The target is a putative prophage transcriptional regulator from Pseudomonadota.

Target sequence: MQKSTGMRLKEERERLKLSQEAFGNIGGVKKLAQHKYEKDERAPDSNYLAALSLAGVDILYVLTGRRSPPPGEVFAESEEEKKLLENYRAIDSAARLNIQAVGDAFAKSQSALKVCKKIG

Starting antibody Fv, numbered sequentially along each chain: VH: QVQLVQSGAEVKKPGASVKVSCKASGYNFLAGMLNWMRQAPGQGLEWMGWILPVDGYTTYADKFQGRVTFTLDTSISTAYMELSRLRSDDTAVYYCARRPLTRPTPLYYWGQGTLVTVSS VL: DVVMTQSPLSLPVTLGQPASISCRSSQSLLDRFGNNDLHWYLQKPGQSPQLLIYLASNRASGVPDRFSGSGSGTDFTLKISRVEAEDVGVYYCMQDVQYPITFGQGTKLEIK

Folding the sequences together gives this model.
Amino acid sequence: MQKSTGMRLKEERERLKLSQEAFGNIGGVKKLAQHKYEKDERAPDSNYLAALSLAGVDILYVLTGRRSPPPGEVFAESEEEKKLLENYRAIDSAARLNIQAVGDAFAKSQSALKVCKKIG
Amino acid sequence: QVQLVQSGAEVKKPGASVKVSCKASGYNFLAGMLNWMRQAPGQGLEWMGWILPVDGYTTYADKFQGRVTFTLDTSISTAYMELSRLRSDDTAVYYCARRPLTRPTPLYYWGQGTLVTVSS
Amino acid sequence: DVVMTQSPLSLPVTLGQPASISCRSSQSLLDRFGNNDLHWYLQKPGQSPQLLIYLASNRASGVPDRFSGSGSGTDFTLKISRVEAEDVGVYYCMQDVQYPITFGQGTKLEIK
């Protein structure tokens, strides 16, 4: 079943272990408005979404259903890792497969390191 | 890398207050929440509550409601826990701890602990 | 509040032998996503708690594969396949399915 925007918003709130009151407060709204957003009864504005992004909510996932590059598997923890991800996202699908294959080969030879993974 | 560095040990008399600091580095201080725990000598861990640095929203465990206050100085990425009307059974090591913002990992980053001794 | 009960509370183990620690909760730790919000920590002498296992069975980064977790609902187990000297300390289970976050009483593992 395809999740709604409100369902994904609730999922992110619960992943962060926040109540509706605490979560809504980040976005400048009270518990009732937050409840309505989660039920798809009202759409949040861009200021609300921007504030939530600062607190660690995956707004891309909330809006589109696509997670940002799977951060739970690999984090871009440095500027060099961020640059690698930016370059990867800027190339076509054939080139991405080549980069994945190279990354896999080096990771296997060095036993343990995981590099940027496929982006869907 | 992510670090939580706490203030040094304190000795207090009953009835006084103590303020423990927790300085964060290596991540965006405004993102996520910061938890406080304590551990009496030879005892287990007890959760005291959390604060959201993004907006200062707090949640206190019922046991500490009315005696504990969490505050922030976001300009130096520092959180504070103040416990008032100290009693001898408040003698404990106090910890700040943080969960990662990515996939559902619980409290992973812990401060080194601050021993607070309450004695006559 | 969710009560977390560990057994045994004291666990003397011969070096190189397996060890097993039980944690039981007063209510289900299964969340709406199908995860068991049960986590294991090791507190070595003089140190802060270190995460070992999260969501019942996932090893935290850098944790040796001799540590494993299992269980569901209300009954959980931490196993060490081969105890080493560095494993000495107090083991805690913790739940964060609901507030307040609660910990087990601790299991002190020591080499006999």

All structures and changes in binding described here are computed predictions, not measurements.

Is Y to G at heavy-chain position 57 deleterious to binding?

Result: Yes, it is predicted to be severely deleterious. In the parent sequence, Y57 of CDR-H2 lies against target E21, A22 and N25, whereas the mutant cannot be placed reliably on the target. Glycine has no side chain, so it probably leaves this stretch of helix uncovered.

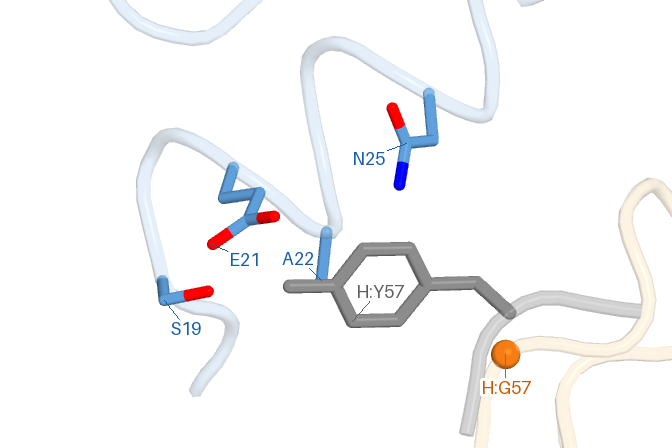
Heavy-chain Y to G at position 57 beside target E21, A22 and N25, with the old residue gray, the new one orange and the target blue. In every panel, a dashed line is a polar contact in that particular model; the text follows the consensus of the predictions, so the two can differ.

Does R to D at heavy-chain position 99 favour binding or disfavour it?

Result: It strongly disfavours predicted binding. R99, in CDR-H3, rests against target K17. An acid might seem a natural partner for that lysine, yet no dependable binding mode emerges. Arginine's reach, or its part in shaping the loop, may matter more than charge pairing.

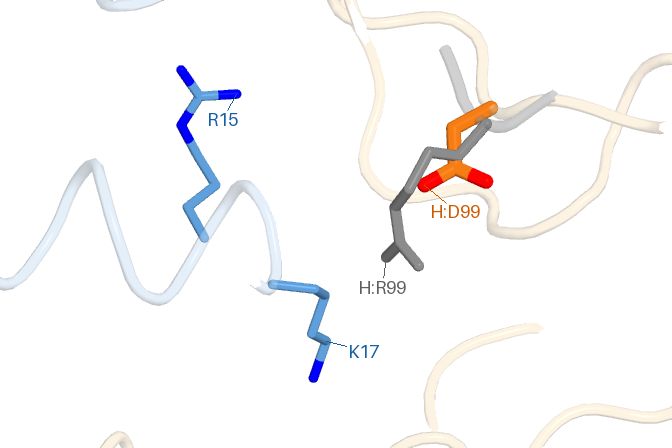
Heavy-chain R to D at position 99, overlaid on the parent pose near target R15 and K17.

Can we order R to P at heavy-chain position 103 without worrying about losing binding?

Result: No, binding is expected to drop. The edit removes a CDR-H3 positive charge close to target R67, but leaves the complex uncertain. Proline restricts the backbone and gives up a long side chain, which may cost more than relieving the repulsion gains.

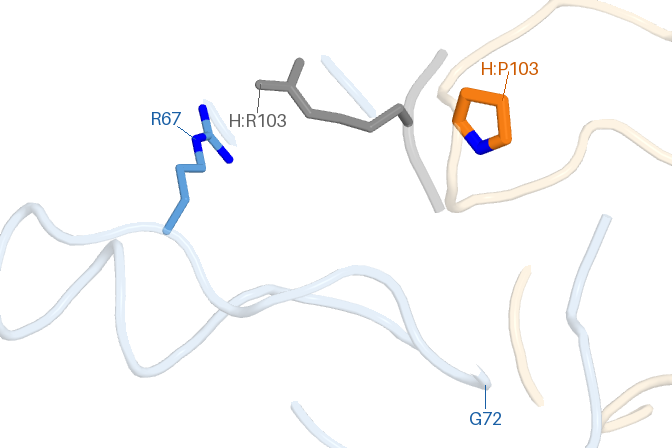
Heavy-chain R to P at position 103, with target R67 and G72.

How does Y to D at heavy-chain position 57 alter the interaction?

Result: The modelled interaction is greatly diminished, and the mutant has no convincing placement. Aspartate would put a negative charge near target E21, but since glycine also fares badly, the simpler inference is that target E21, A22 and N25 suit tyrosine's broad ring.

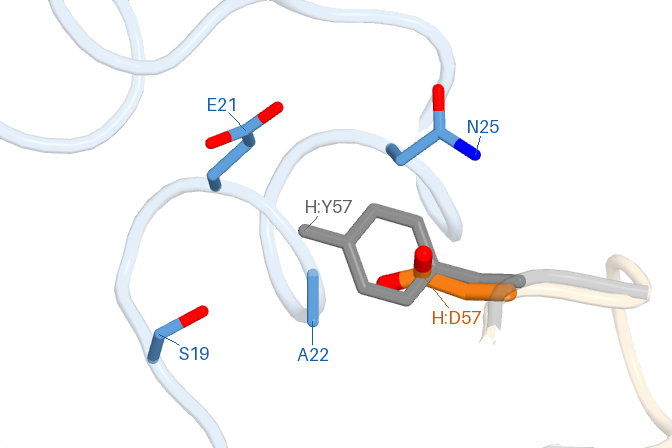
Heavy-chain Y to D at position 57, overlaid on the parent pose beside target E21, A22 and N25.

What happens to binding if we go with L to E at heavy-chain position 30?

Result: Predicted binding gets weaker. Either residue at this CDR-H1 position only grazes target L54 and A55, so local contacts explain little. Elsewhere, heavy-chain D55 gains a hydrogen bond to the target I26 backbone, while light-chain R32 stops resting on target K10. Target K17 also loses its contact with heavy-chain R99 and its salt bridge to light-chain D96, suggesting an indirect cost.

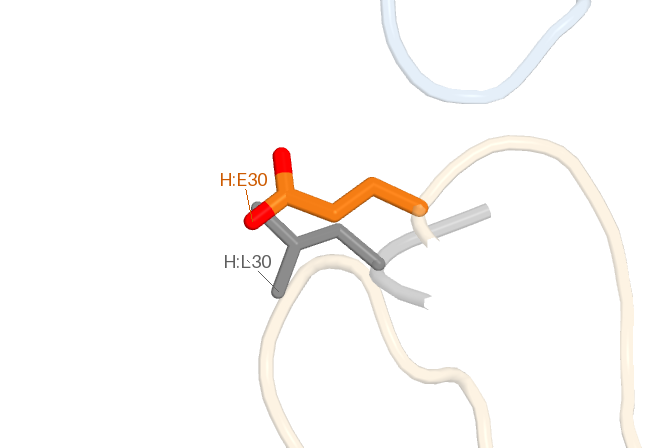
Heavy-chain L to E at position 30, with no target residue near enough to draw.

How should we rate G to S at heavy-chain position 32?

Result: Harmful, according to the prediction. G32 in CDR-H1 forms a backbone-to-backbone hydrogen bond with target A55; with serine, the bound arrangement is in doubt. Such a close approach may leave no room for even a small side chain.

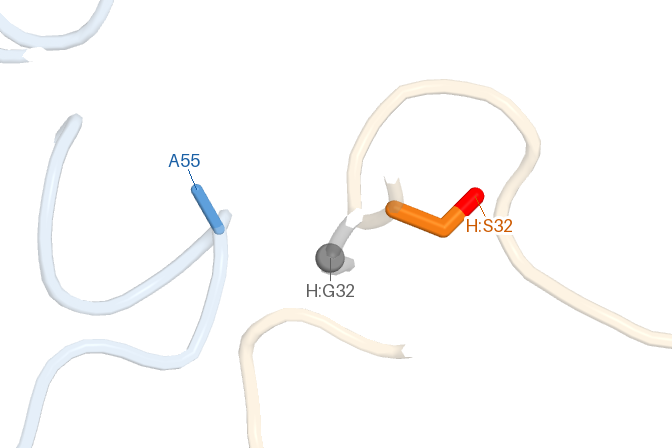
Heavy-chain G to S at position 32, next to target A55.

Is L to M at heavy-chain position 101 deleterious to binding?

Result: No, it is predicted to be advantageous. The backbone of this CDR-H3 residue keeps its hydrogen bond to target R15, and methionine adds packing against target L16 and G56. Its longer, unbranched side chain seems to reach a surface that leucine misses. M101 joins the parent sequence.

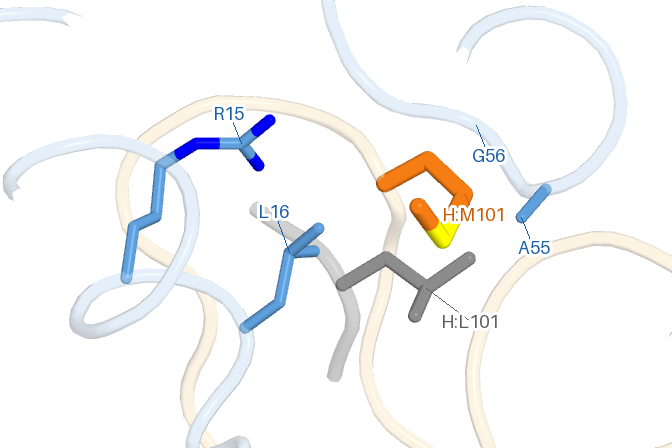
Heavy-chain L to M at position 101, among target R15, L16, A55 and G56.

Does P to L at heavy-chain position 106 favour binding or disfavour it?

Result: Neither, it seems from the prediction. This CDR-H3 position makes no lasting target contact with either residue. Heavy-chain V54 picks up target L54, and heavy-chain T105 trades packing on target R15 for a hydrogen bond. Meanwhile, heavy-chain R99 and light-chain R32 lose their packing against target K17 and K10, respectively. The changes may cancel, and the parent sequence keeps proline.

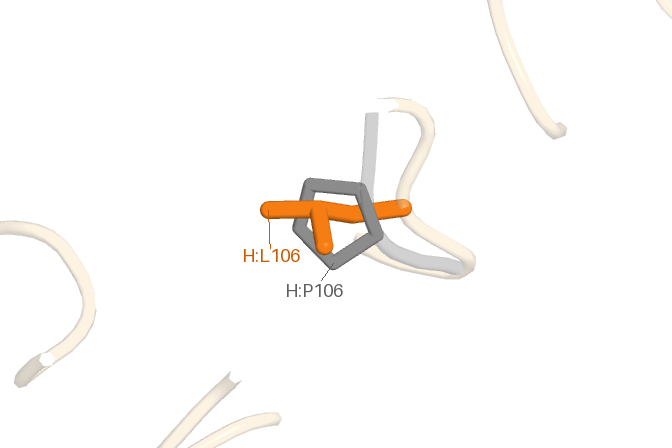
Heavy-chain P to L at position 106, with the parent overlaid on the mutant pose and no target residue in range.

Can we order D to H at heavy-chain position 55 without worrying about losing binding?

Result: No, binding is expected to fall sharply. D55 in CDR-H2 hydrogen-bonds to target N25, and the mutant finds no well-defined fit. A compact carboxylate accepts a hydrogen bond readily from an amide; the bulkier histidine may not reproduce that geometry.

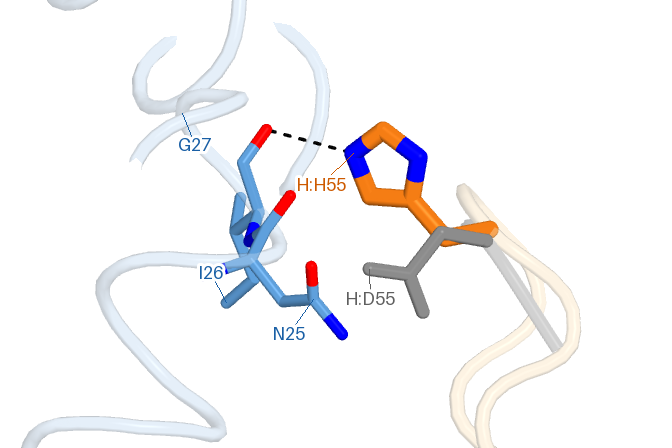
Heavy-chain D to H at position 55, near target N25, I26 and G27.

How does V to W at heavy-chain position 54 alter the interaction?

Result: The computed interaction is diminished. V54 in CDR-H2 sits against target I26 and A55. Tryptophan keeps both and adds target L54, but the binder shifts. Although heavy-chain Y57 gains a hydrogen bond to target E21, both it and heavy-chain D55 lose their hold on target N25, and heavy-chain L52 leaves target L18. The large ring appears to gain contact at its neighbours' expense.

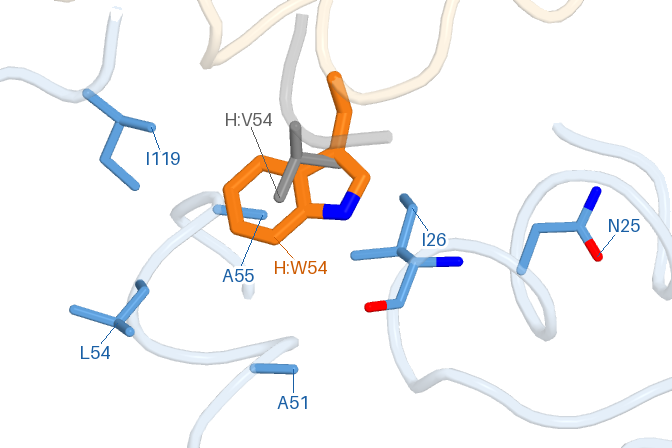
Heavy-chain V to W at position 54, with target N25, I26, L54 and A55.

What happens to binding if we go with M to Y at heavy-chain position 33?

Result: Predicted binding gets much weaker. M33 in CDR-H1 makes a hydrophobic contact with target L18, and the mutant yields no trustworthy complex. A rigid ring probably cannot fit where flexible methionine does.

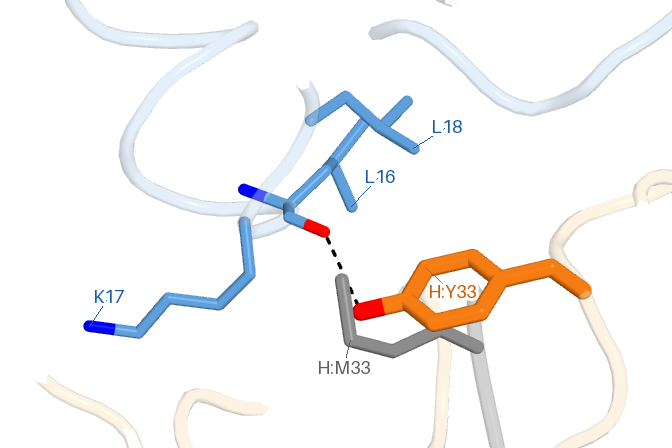
Heavy-chain M to Y at position 33, beside target L16, K17 and L18.

How should we rate R to E at heavy-chain position 99?

Result: Very harmful, by the prediction. Arginine lies against target K17, while glutamate, like aspartate, leaves the binding mode unresolved. Lengthening the acid does not help, which suggests that a carboxylate is a poor fit here despite the nearby lysine.

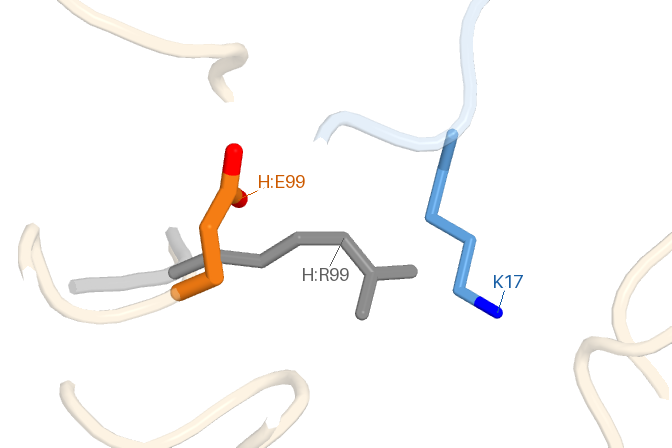
Heavy-chain R to E at position 99, overlaid on the parent pose near target K17.

Is A to K at heavy-chain position 31 deleterious to binding?

Result: No, it is modelled as advantageous. A31 in CDR-H1 only brushes target A55 and G56, whereas lysine settles against both. No salt bridge appears, so the gain plausibly comes from lysine's long hydrocarbon stem covering these small residues. K31 is carried forward alongside M101.

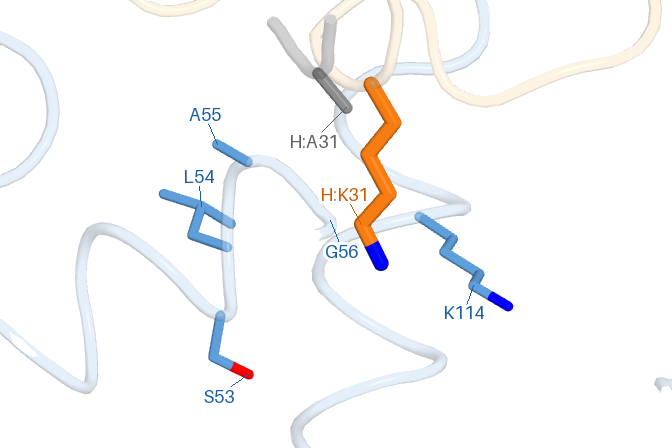
Heavy-chain A to K at position 31 near target A55 and G56, with the parent overlaid on the mutant pose.

Does M to R at heavy-chain position 33 favour binding or disfavour it?

Result: Neither; predicted binding is about the same. Arginine preserves the contact with target L18 and hydrogen-bonds to the backbone of target L16 and K17, while light-chain F33 reaches target R15. In exchange, heavy-chain L52 and R99 come away from target L18 and K17, and heavy-chain T105 loses its hydrogen bond to the target R15 backbone. Set beside tyrosine, this suggests that the position tolerates length if the side chain can bend. The parent sequence retains methionine.

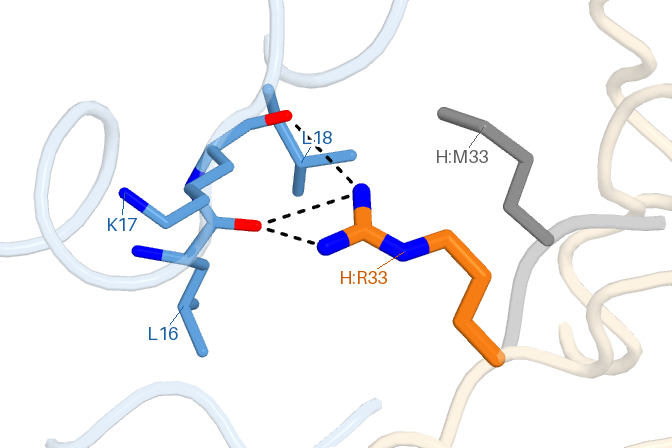
Heavy-chain M to R at position 33, beside target L16, K17 and L18.

Can we order R to K at heavy-chain position 99 without worrying about losing binding?

Result: No, binding is expected to decline. Where arginine presses on target K17, lysine only skims target R15, L16 and K17, and the binder moves. Heavy-chain D55 gains contact with target I26, but CDR-H3 loses the packing of M101 on target G56, the backbone hydrogen bond of T102 to target R15 and the salt bridge of R103 with target E12. Positive charge alone apparently cannot replace arginine's shape.

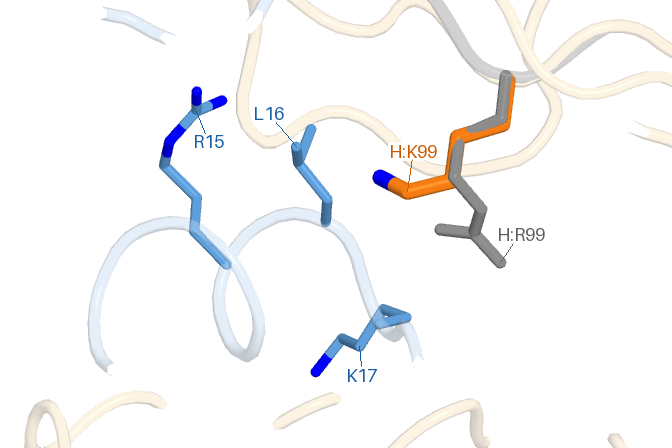
Heavy-chain R to K at position 99 near target R15, L16 and K17, with the parent overlaid on the mutant pose.

How does R to S at light-chain position 32 alter the interaction?

Result: The predicted interaction is enhanced. R32 in CDR-L1 packs against target E14 and forms a salt bridge with it, but also lies near the positive target K10. Serine hydrogen-bonds to E14 without that repulsion. The binder shifts: heavy-chain G32 regains its backbone hydrogen bond with target A55 and heavy-chain M33 reaches target K17, though heavy-chain T102 loses its hydrogen bond to target R15. Charge relief, the new seating or both may be responsible. S32 enters the parent sequence.

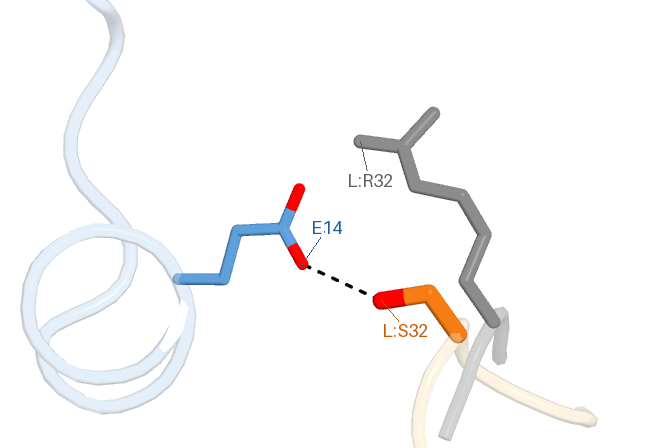
Light-chain R to S at position 32 beside target E14, with the parent overlaid on the mutant pose.

The best design combines L to M at heavy-chain position 101, A to K at heavy-chain position 31 and R to S at light-chain position 32. Its interface is modelled with confidence, and it is predicted to bind far better than the starting antibody.

Final sequence: VH: QVQLVQSGAEVKKPGASVKVSCKASGYNFLKGMLNWMRQAPGQGLEWMGWILPVDGYTTYADKFQGRVTFTLDTSISTAYMELSRLRSDDTAVYYCARRPMTRPTPLYYWGQGTLVTVSS VL: DVVMTQSPLSLPVTLGQPASISCRSSQSLLDSFGNNDLHWYLQKPGQSPQLLIYLASNRASGVPDRFSGSGSGTDFTLKISRVEAEDVGVYYCMQDVQYPITFGQGTKLEIK

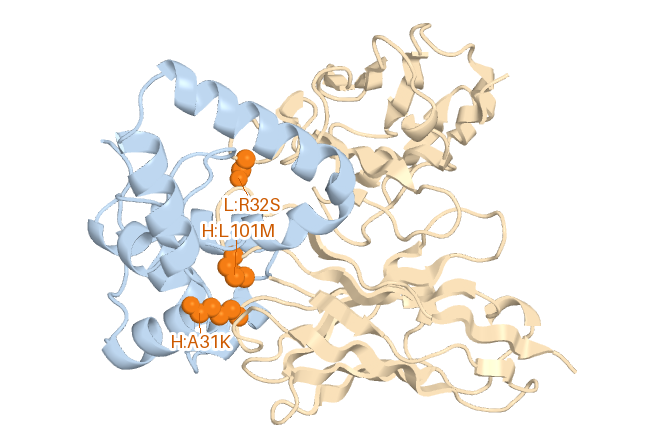
The final complex, with the target pale blue, the binder pale orange and side chains that differ from the start as orange spheres.

What, then, does this target want from a binder? The predictions favour a grip around target K17 and L18. Light-chain D37 and D96 supply acids for the lysine, light-chain Y99 lies against it, and hydrophobic heavy-chain M33, W50 and L52 cover the leucine, though of these only M33 is tested by an edit. Beside them, heavy-chain position 99 does best with arginine. Along the target helix from E21 to I26, the heavy-chain preferences are an aromatic ring at 57, a compact hydrogen-bond acceptor at 55 and a small hydrophobic side chain at 54.

Around target L16, A55 and G56, the predictions favour long, flexible side chains at heavy-chain 31 and 101, with glycine at heavy-chain 32. Near target E14, they favour a small polar residue at light-chain 32. Heavy-chain R103, which ends up forming salt bridges with target E12 and D58, is worth keeping. The heavy-chain edits they discourage are acids at 30, 57 or 99, glycine at 57, lysine at 99, serine at 32, proline at 103 and bulky rings at 33, 54 or 55.